Tuning a minibinder against a YgdI/YgdR-like lipoprotein

The starting design is an 86-residue minibinder that rests its second and third helices against a YgdI/YgdR-like SH3-like domain-containing lipoprotein from Pseudodesulfovibrio. Every structure and outcome here is computed, and none comes from a binding experiment.

Target: MRQLFFLFIFTSTLLLAGCGSKQYEVTTKGGDIYTAKGALNYDVQSETYSFENEQGLGVRLNQEDIEVIQEKK

Starting design: MKEVIKEVKKLIKEVKENPGISVVEINKALSDIAKAAQKEVPDPEAVISIIQEGANKIVNAPPDDPKEIIKILEDVLHDLELLDSN

A model of the two together, with the target as the first chain:
Amino acid sequence: MRQLFFLFIFTSTLLLAGCGSKQYEVTTKGGDIYTAKGALNYDVQSETYSFENEQGLGVRLNQEDIEVIQEKK
Amino acid sequence: MKEVIKEVKKLIKEVKENPGISVVEINKALSDIAKAAQKEVPDPEAVISIIQEGANKIVNAPPDDPKEIIKILEDVLHDLELLDSN
């Protein structure tokens, strides 16, 4: 049953390698730069962008404060 | 409702005519349409939900692919037209 154990380790390694998600860089008019890990959210009623930063902390920015949003490659 | 649909069609036309338009500008336009719908549509919850879904897709779309943005907006328009037909 060494093959079953070996397959389990191999499968776990593939999951880690497949953990690529898009990141965004948000630059404000005040010159602050934020990195969004994962999807951005835009609330059309409040006109706010929200996302999680690299530390997993929630960030909310007013649309009027944003200069540019760019995908990080 | 007819005015909401007209405004979305106008936005699609603007994106087609100016492919360099930013996603920030497009989502601002969608926000203005959603706010107008709140004032003009008697029960605007479904309209706003459709617009909100589109705006979230747009902000996460590739910024150098206006065809994807146009597709998202056309899906928003289609959903609004279905809602209006009911």

The binder's helix 2 lies across target Y42, V44 and E47, while helix 3 hydrogen-bonds to the target backbone at L40, Y42 and V44. Mutations always refer to the binder. Each mutant is built on and compared with the current lead, initially the starting design.

Problem. Binder S31, in helix 2, touches target Y42, V44 and E47, hydrogen-bonding to E47 and the V44 backbone. What does S31N do?

Solution. The modelled interface deteriorates. Asparagine keeps the hydrogen bonds but no longer nestles against target Y42 and V44, and binder A34 slips off V44. Despite new contacts elsewhere, the larger side chain seems to fit poorly here.

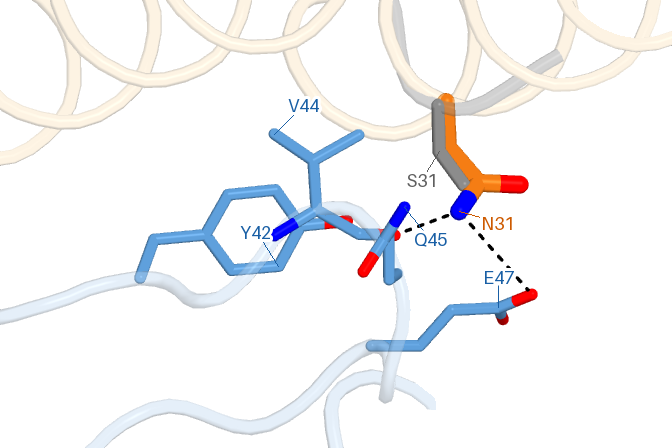
S31N near target Y42, V44, Q45 and E47, with the old binder overlaid on the new pose, the old side chain gray, the new one orange and target residues blue. Throughout, dashed lines are the polar contacts of just the one model drawn; a bond that most other predictions lack is treated as absent in the text.

Problem. Binder P42 sits in a loop with no lasting target contact. Does P42D matter?

Solution. The modelled interface is essentially unchanged. Aspartate makes no steady contact either, so its charge probably lies too far away to count.

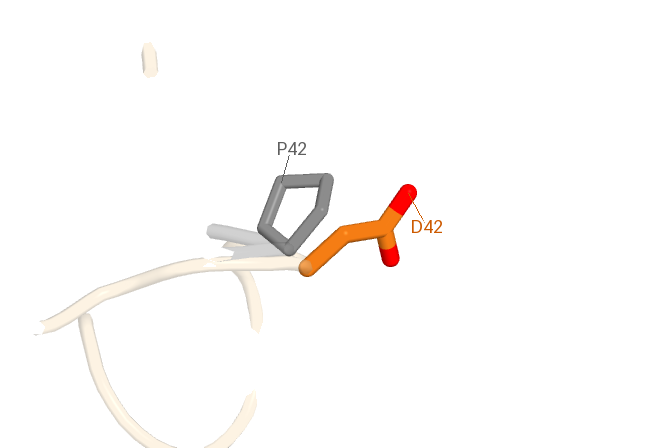
P42D, with no target residue near enough to draw.

Problem. Binder N27 leans on target Y42, while binder Q52, in helix 3, touches target V44 and hydrogen-bonds to the Y42 and V44 backbone. How does N27W/Q52W fare?

Solution. The modelled interface deteriorates sharply, and the binder cannot be placed reliably. Tryptophan cannot reproduce the bonding of glutamine's amide, and either ring might crowd the site, but their effects cannot be separated.

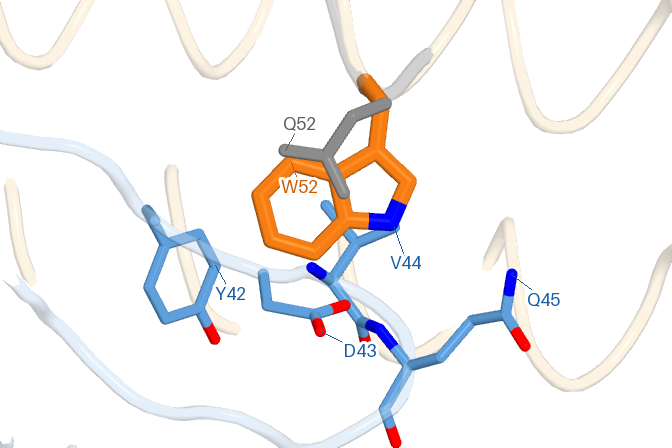
Q52W near target Y42, D43, V44 and Q45, with the mutant overlaid on the earlier design's pose.

Problem. In helix 2, binder D32 lies near the like-charged target E47, and binder Q38 grazes target Q45. What follows from D32N/Q38K?

Solution. The modelled interface holds steady. The like-charge pairing disappears and the lysine hydrogen-bonds to target Q45, but both sites may be too peripheral to matter.

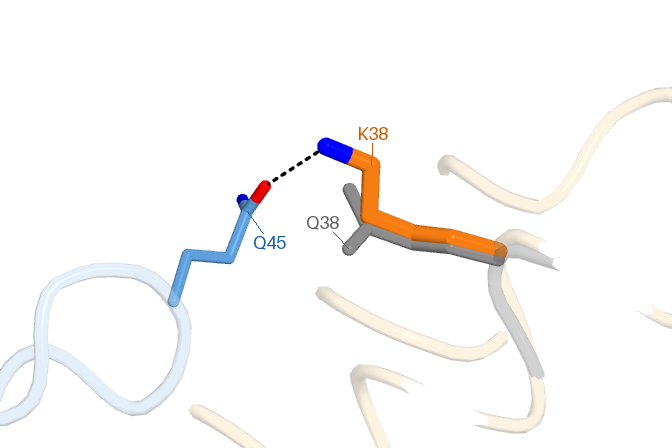
Q38K beside target Q45.

Problem. Binder V24 rests on target I69, and binder K28, a helical turn away, touches target Q63 and forms a salt bridge with E47. What about V24F/K28H?

Solution. This time the modelled interface deteriorates. Phenylalanine reaches target Y49 and I66 instead, while histidine only brushes Y42, E47 and Q63. The lost salt bridge is a plausible cause, though the phenylalanine may contribute.

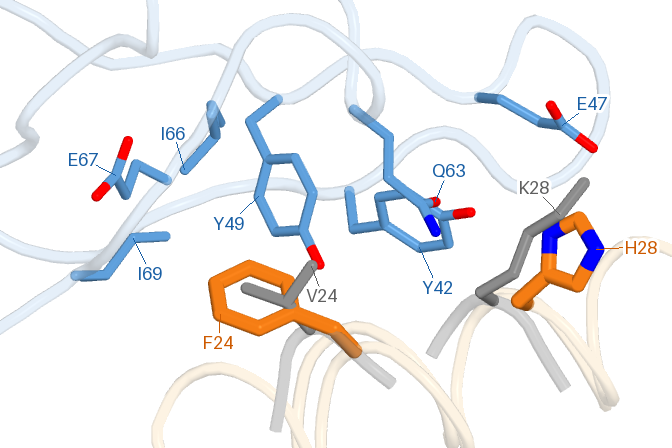
V24F/K28H among target Y42, E47, Y49, Q63, I66 and I69.

Problem. Binder P62, in the loop after helix 3, skims target K22 and E71. What happens with P62S?

Solution. Little changes in the modelled interface. Serine finds no lasting partner, and binder V24 picks up target Q63. The proline's faint contacts apparently contribute little in this design.

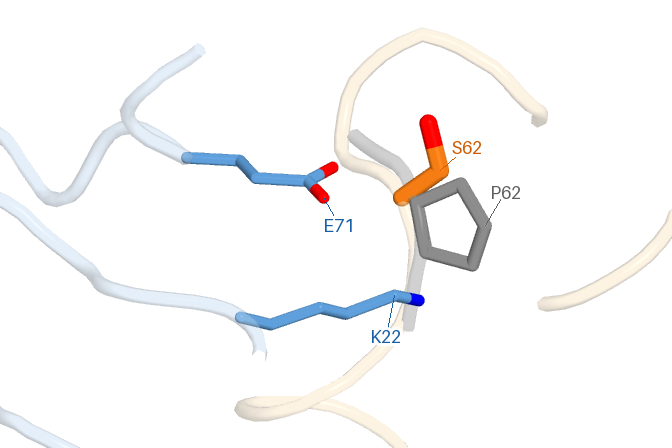
P62S near target K22 and E71.

Problem. Binder N56, in helix 3, hydrogen-bonds to target N41 and the Y42 backbone. How does N56V compare?

Solution. The modelled interface comes out about even. Valine loses those bonds and only grazes target L40, N41 and Y42. Contact with that tyrosine passes from binder S31 to A55, and the asparagine's bonds appear dispensable.

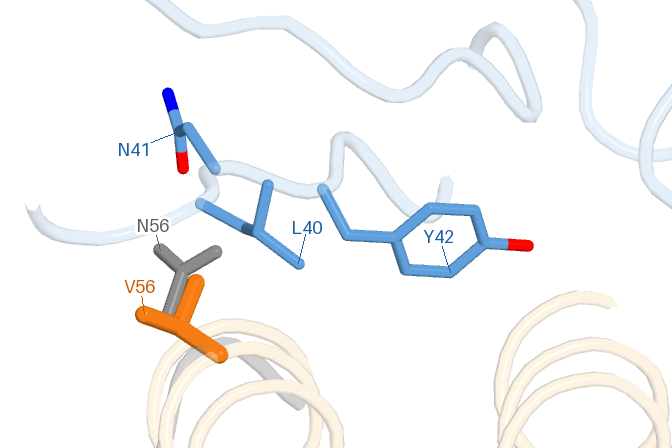
N56V facing target L40, N41 and Y42.

Problem. Binder S31 hydrogen-bonds to target V44 and E47, and binder K35 lies against E47 in a salt bridge. What does S31A/K35Y bring?

Solution. There is no appreciable shift in the modelled interface. Alanine still fits against target Y42, V44 and E47, tyrosine has no steady partner, and binder P63 gains contact with target E71. Small size may matter more than hydrogen bonding at position 31.

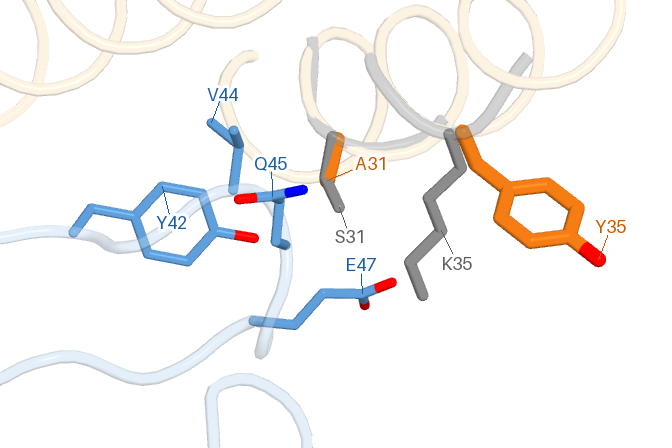
S31A/K35Y near target Y42, V44, Q45 and E47.

Problem. Binder N60, in helix 3, touches target A39 and L40, bonds to the L40 backbone, and uses its own backbone to bond to target Y24. With binder S31 still against target V44 and E47, what does S31A/N60R do?

Solution. The modelled interface stays level. Alanine again fits, and arginine preserves the bonds to target Y24 and L40 while adding one to N41. Keeping those links probably makes the longer side chain acceptable.

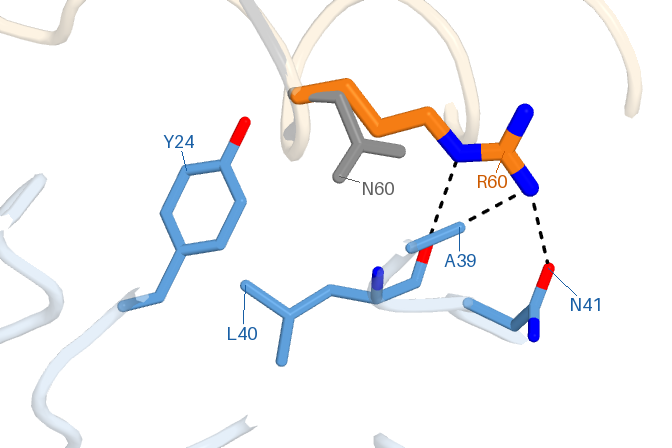
N60R with target Y24, A39, L40 and N41.

Problem. Binder Q52 and N56 both hydrogen-bond to the target backbone around Y42. What is the effect of Q52I/N56S?

Solution. A severe deterioration of the modelled interface leaves no trustworthy placement. Since position 56 tolerates valine, suspicion falls on isoleucine, whose side chain cannot hydrogen-bond, although serine is not tested alone.

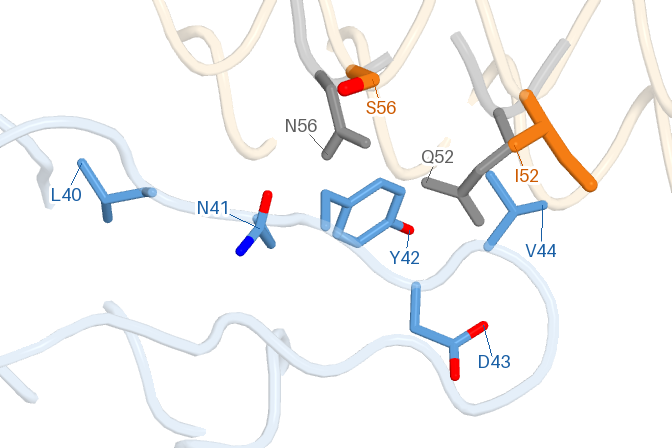
Q52I/N56S beside target L40, N41, Y42, D43 and V44.

Problem. Binder N27 touches target Y42, and binder K35 pairs with target E47. Where does N27A/K35R take the design?

Solution. The modelled interface improves, and this mutant becomes the current lead. Alanine retains the contact and arginine the salt bridge. Binder S31 switches its hydrogen bond from target E47 to Y42, and binder V59 moves from target L40 onto Y42. A smaller residue at 27 may let that tyrosine settle, but neither mutation can be credited alone.

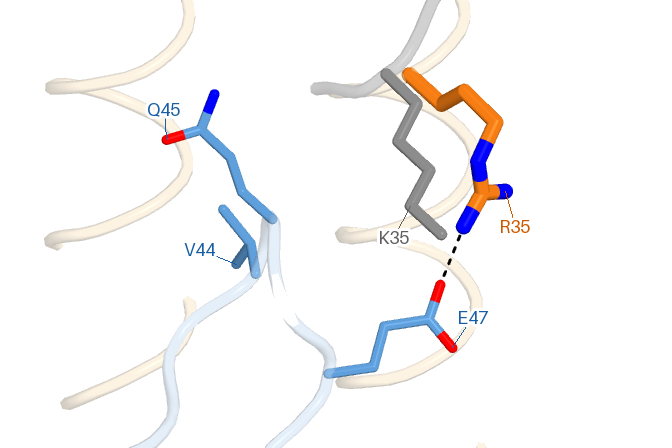
K35R near target V44, Q45 and E47.

Problem. In the current lead, binder Q52 grips the target backbone at Y42 and V44, while binder N60 engages target Y24, A39 and L40. How does Q52R/N60Q perform?

Solution. The modelled interface deteriorates drastically, with no dependable binding position. Arginine at 52 can donate hydrogen bonds but cannot accept them as glutamine does. That may explain the result, though the longer amide at 60 could share responsibility.

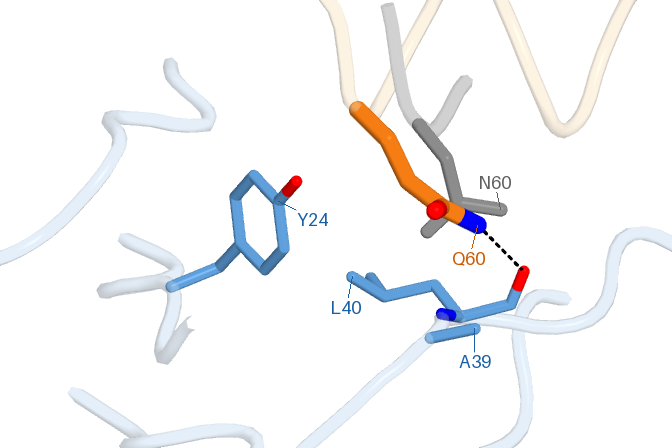
N60Q near target Y24, A39 and L40.

Problem. Binder Q52 both touches target V44 and bonds to the backbone there. What does Q52M do by itself?

Solution. Again the modelled interface deteriorates steeply, and the binder's position becomes uncertain. Methionine is similar in size but lacks the amide. This single mutation points to the backbone hydrogen bonds as the key, consistent with the other replacements at 52.

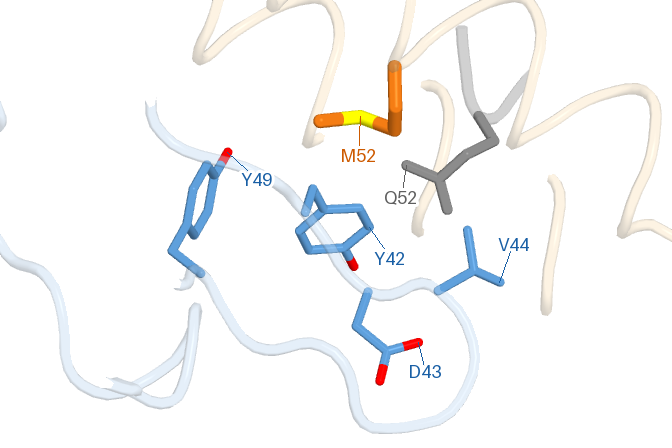
Q52M near target Y42, D43, V44 and Y49.

Problem. Binder A27 sits against target Y42, and binder N60 hydrogen-bonds to target Y24 and L40. What comes of A27Y/N60L?

Solution. The modelled interface deteriorates so far that no convincing arrangement emerges. Tyrosine may overfill position 27, and leucine removes the polar side chain at 60. Either or both could be responsible.

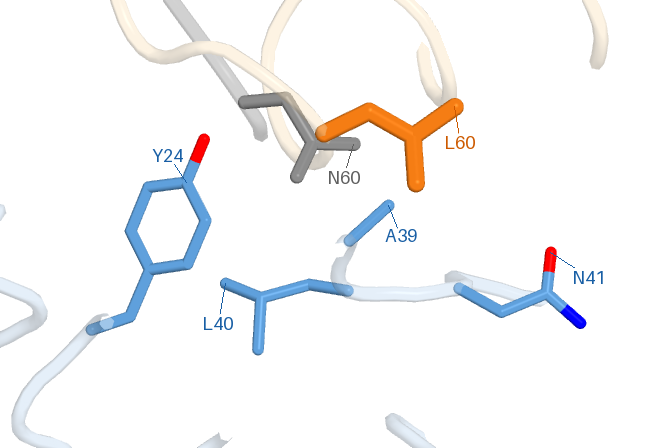
N60L near target Y24, A39, L40 and N41, with the mutant overlaid on the earlier design's pose.

Problem. Binder Q38 makes only light contact with target Q45. Does Q38E change anything?

Solution. The modelled interface is much as before. Glutamate hydrogen-bonds to target Q45, just as lysine does, suggesting that this edge position is indifferent to charge.

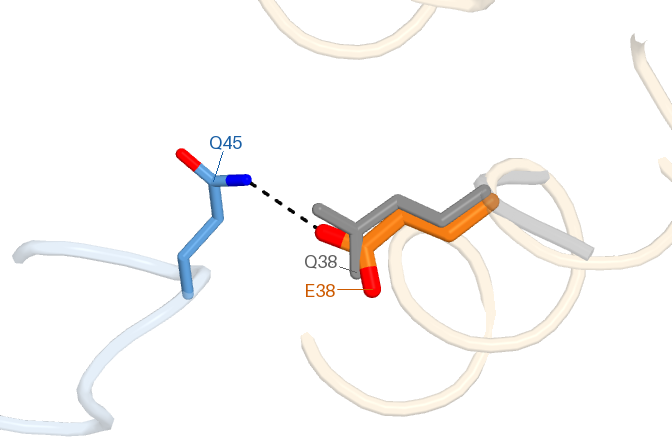
Q38E beside target Q45.

Problem. Binder E17, in helix 1, has no regular target partner, while binder A34, in helix 2, touches target V44. What should we expect of E17K/A34V?

Solution. No real difference appears in the modelled interface. Lysine stays unengaged, valine keeps the contact, and binder Q38 gains a hydrogen bond to target Q45. Position 34 seems to have a little room to spare.

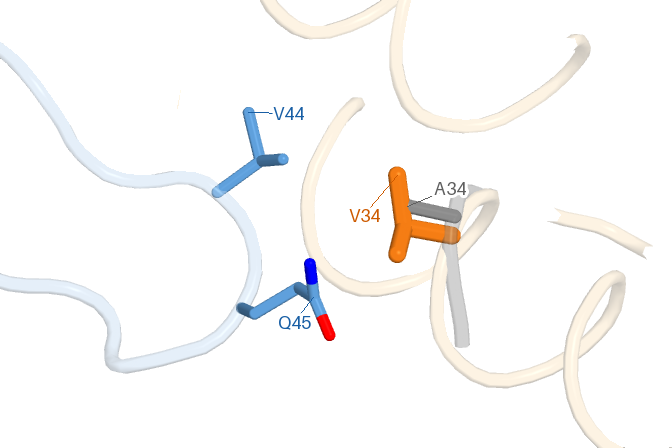
A34V near target V44 and Q45.

Problem. Binder A27 contacts target Y42, and binder I51, in helix 3, just reaches target V44. How does A27M/I51Y turn out?

Solution. The modelled interface deteriorates. Methionine lies against target Y42 and tyrosine against V44, but binder S31 loses its contact and backbone bond with V44, and binder K28 sits less closely against target E47. Despite gains elsewhere, added bulk at either site may displace helix 2.

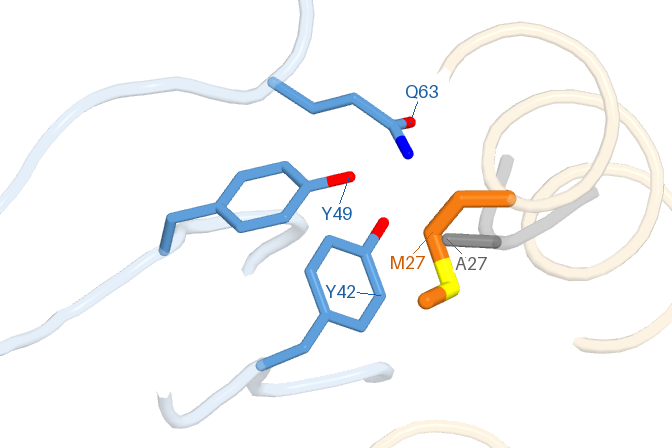
A27M among target Y42, Y49 and Q63.

Problem. Binder P63, in the loop after helix 3, brushes target I69. What does P63D do?

Solution. The modelled interface improves greatly, making this mutant the current lead. Aspartate hydrogen-bonds to the backbone of target E71, despite their like charges, and binder P62 now settles against target Y24, I69 and Q70. The new bond likely anchors the loop along this strand.

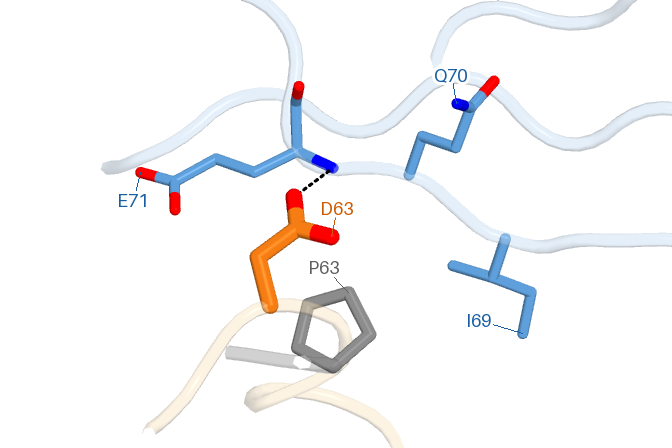
P63D beside target I69, Q70 and E71.

Problem. Binder D63 bonds to the backbone of target E71 while sitting near its negative charge. What is the result of D63N?

Solution. The modelled interface deteriorates, so aspartate stays. Asparagine removes the like-charge pairing but loses the backbone bond, only grazing target Q70 and E71, while binder N60 gains a bond to target Y24. The carboxylate, a stronger hydrogen-bond acceptor, seems worth its electrostatic cost.

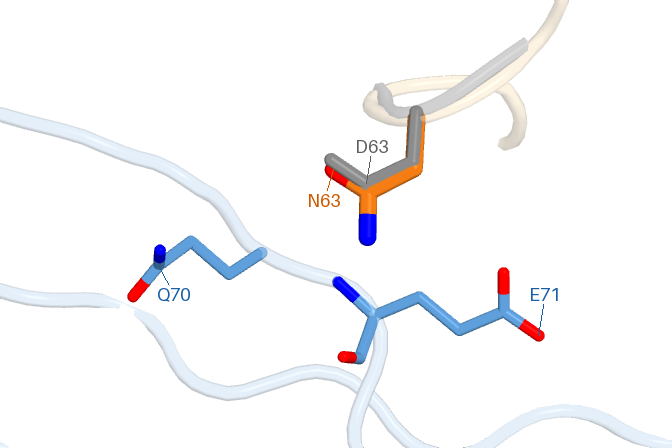
D63N near target Q70 and E71.

The best design overall is N27A/K35R/P63D, whose confidently modelled interface is a large improvement on the start.

Final design: MKEVIKEVKKLIKEVKENPGISVVEIAKALSDIARAAQKEVPDPEAVISIIQEGANKIVNAPDDDPKEIIKILEDVLHDLELLDSN

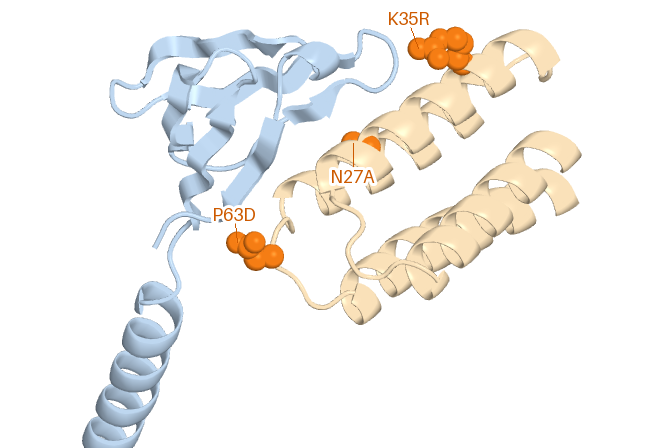
The final complex, with the target pale blue, the binder pale orange and side chains that differ from the start shown as orange spheres.

The predictions favor a binder that hydrogen-bonds to this target's backbone. Glutamine at binder position 52 serves target Y42 and V44, and aspartate at 63 secures target E71, with binder P62 resting alongside. At 60, they favor a polar side chain that reaches the target L40 backbone, as asparagine and arginine do.

Along helix 2, the favored residues are small where they face target Y42 and V44: alanine at 27 and serine or alanine at 31. Lysine at 28 and arginine at 35 complement target E47, though the bridge from 35 appears less essential. Binder V24 and V59 supply nonpolar contact with target I69 and Y49, respectively, while positions 17, 32, 34, 38, 42 and 56 tolerate the changes tried.

The predictions argue against replacing binder Q52, enlarging position 31 or swapping binder D63 for its neutral amide. Bulk at 27 also looks unfavorable, although it is only tested alongside other mutations.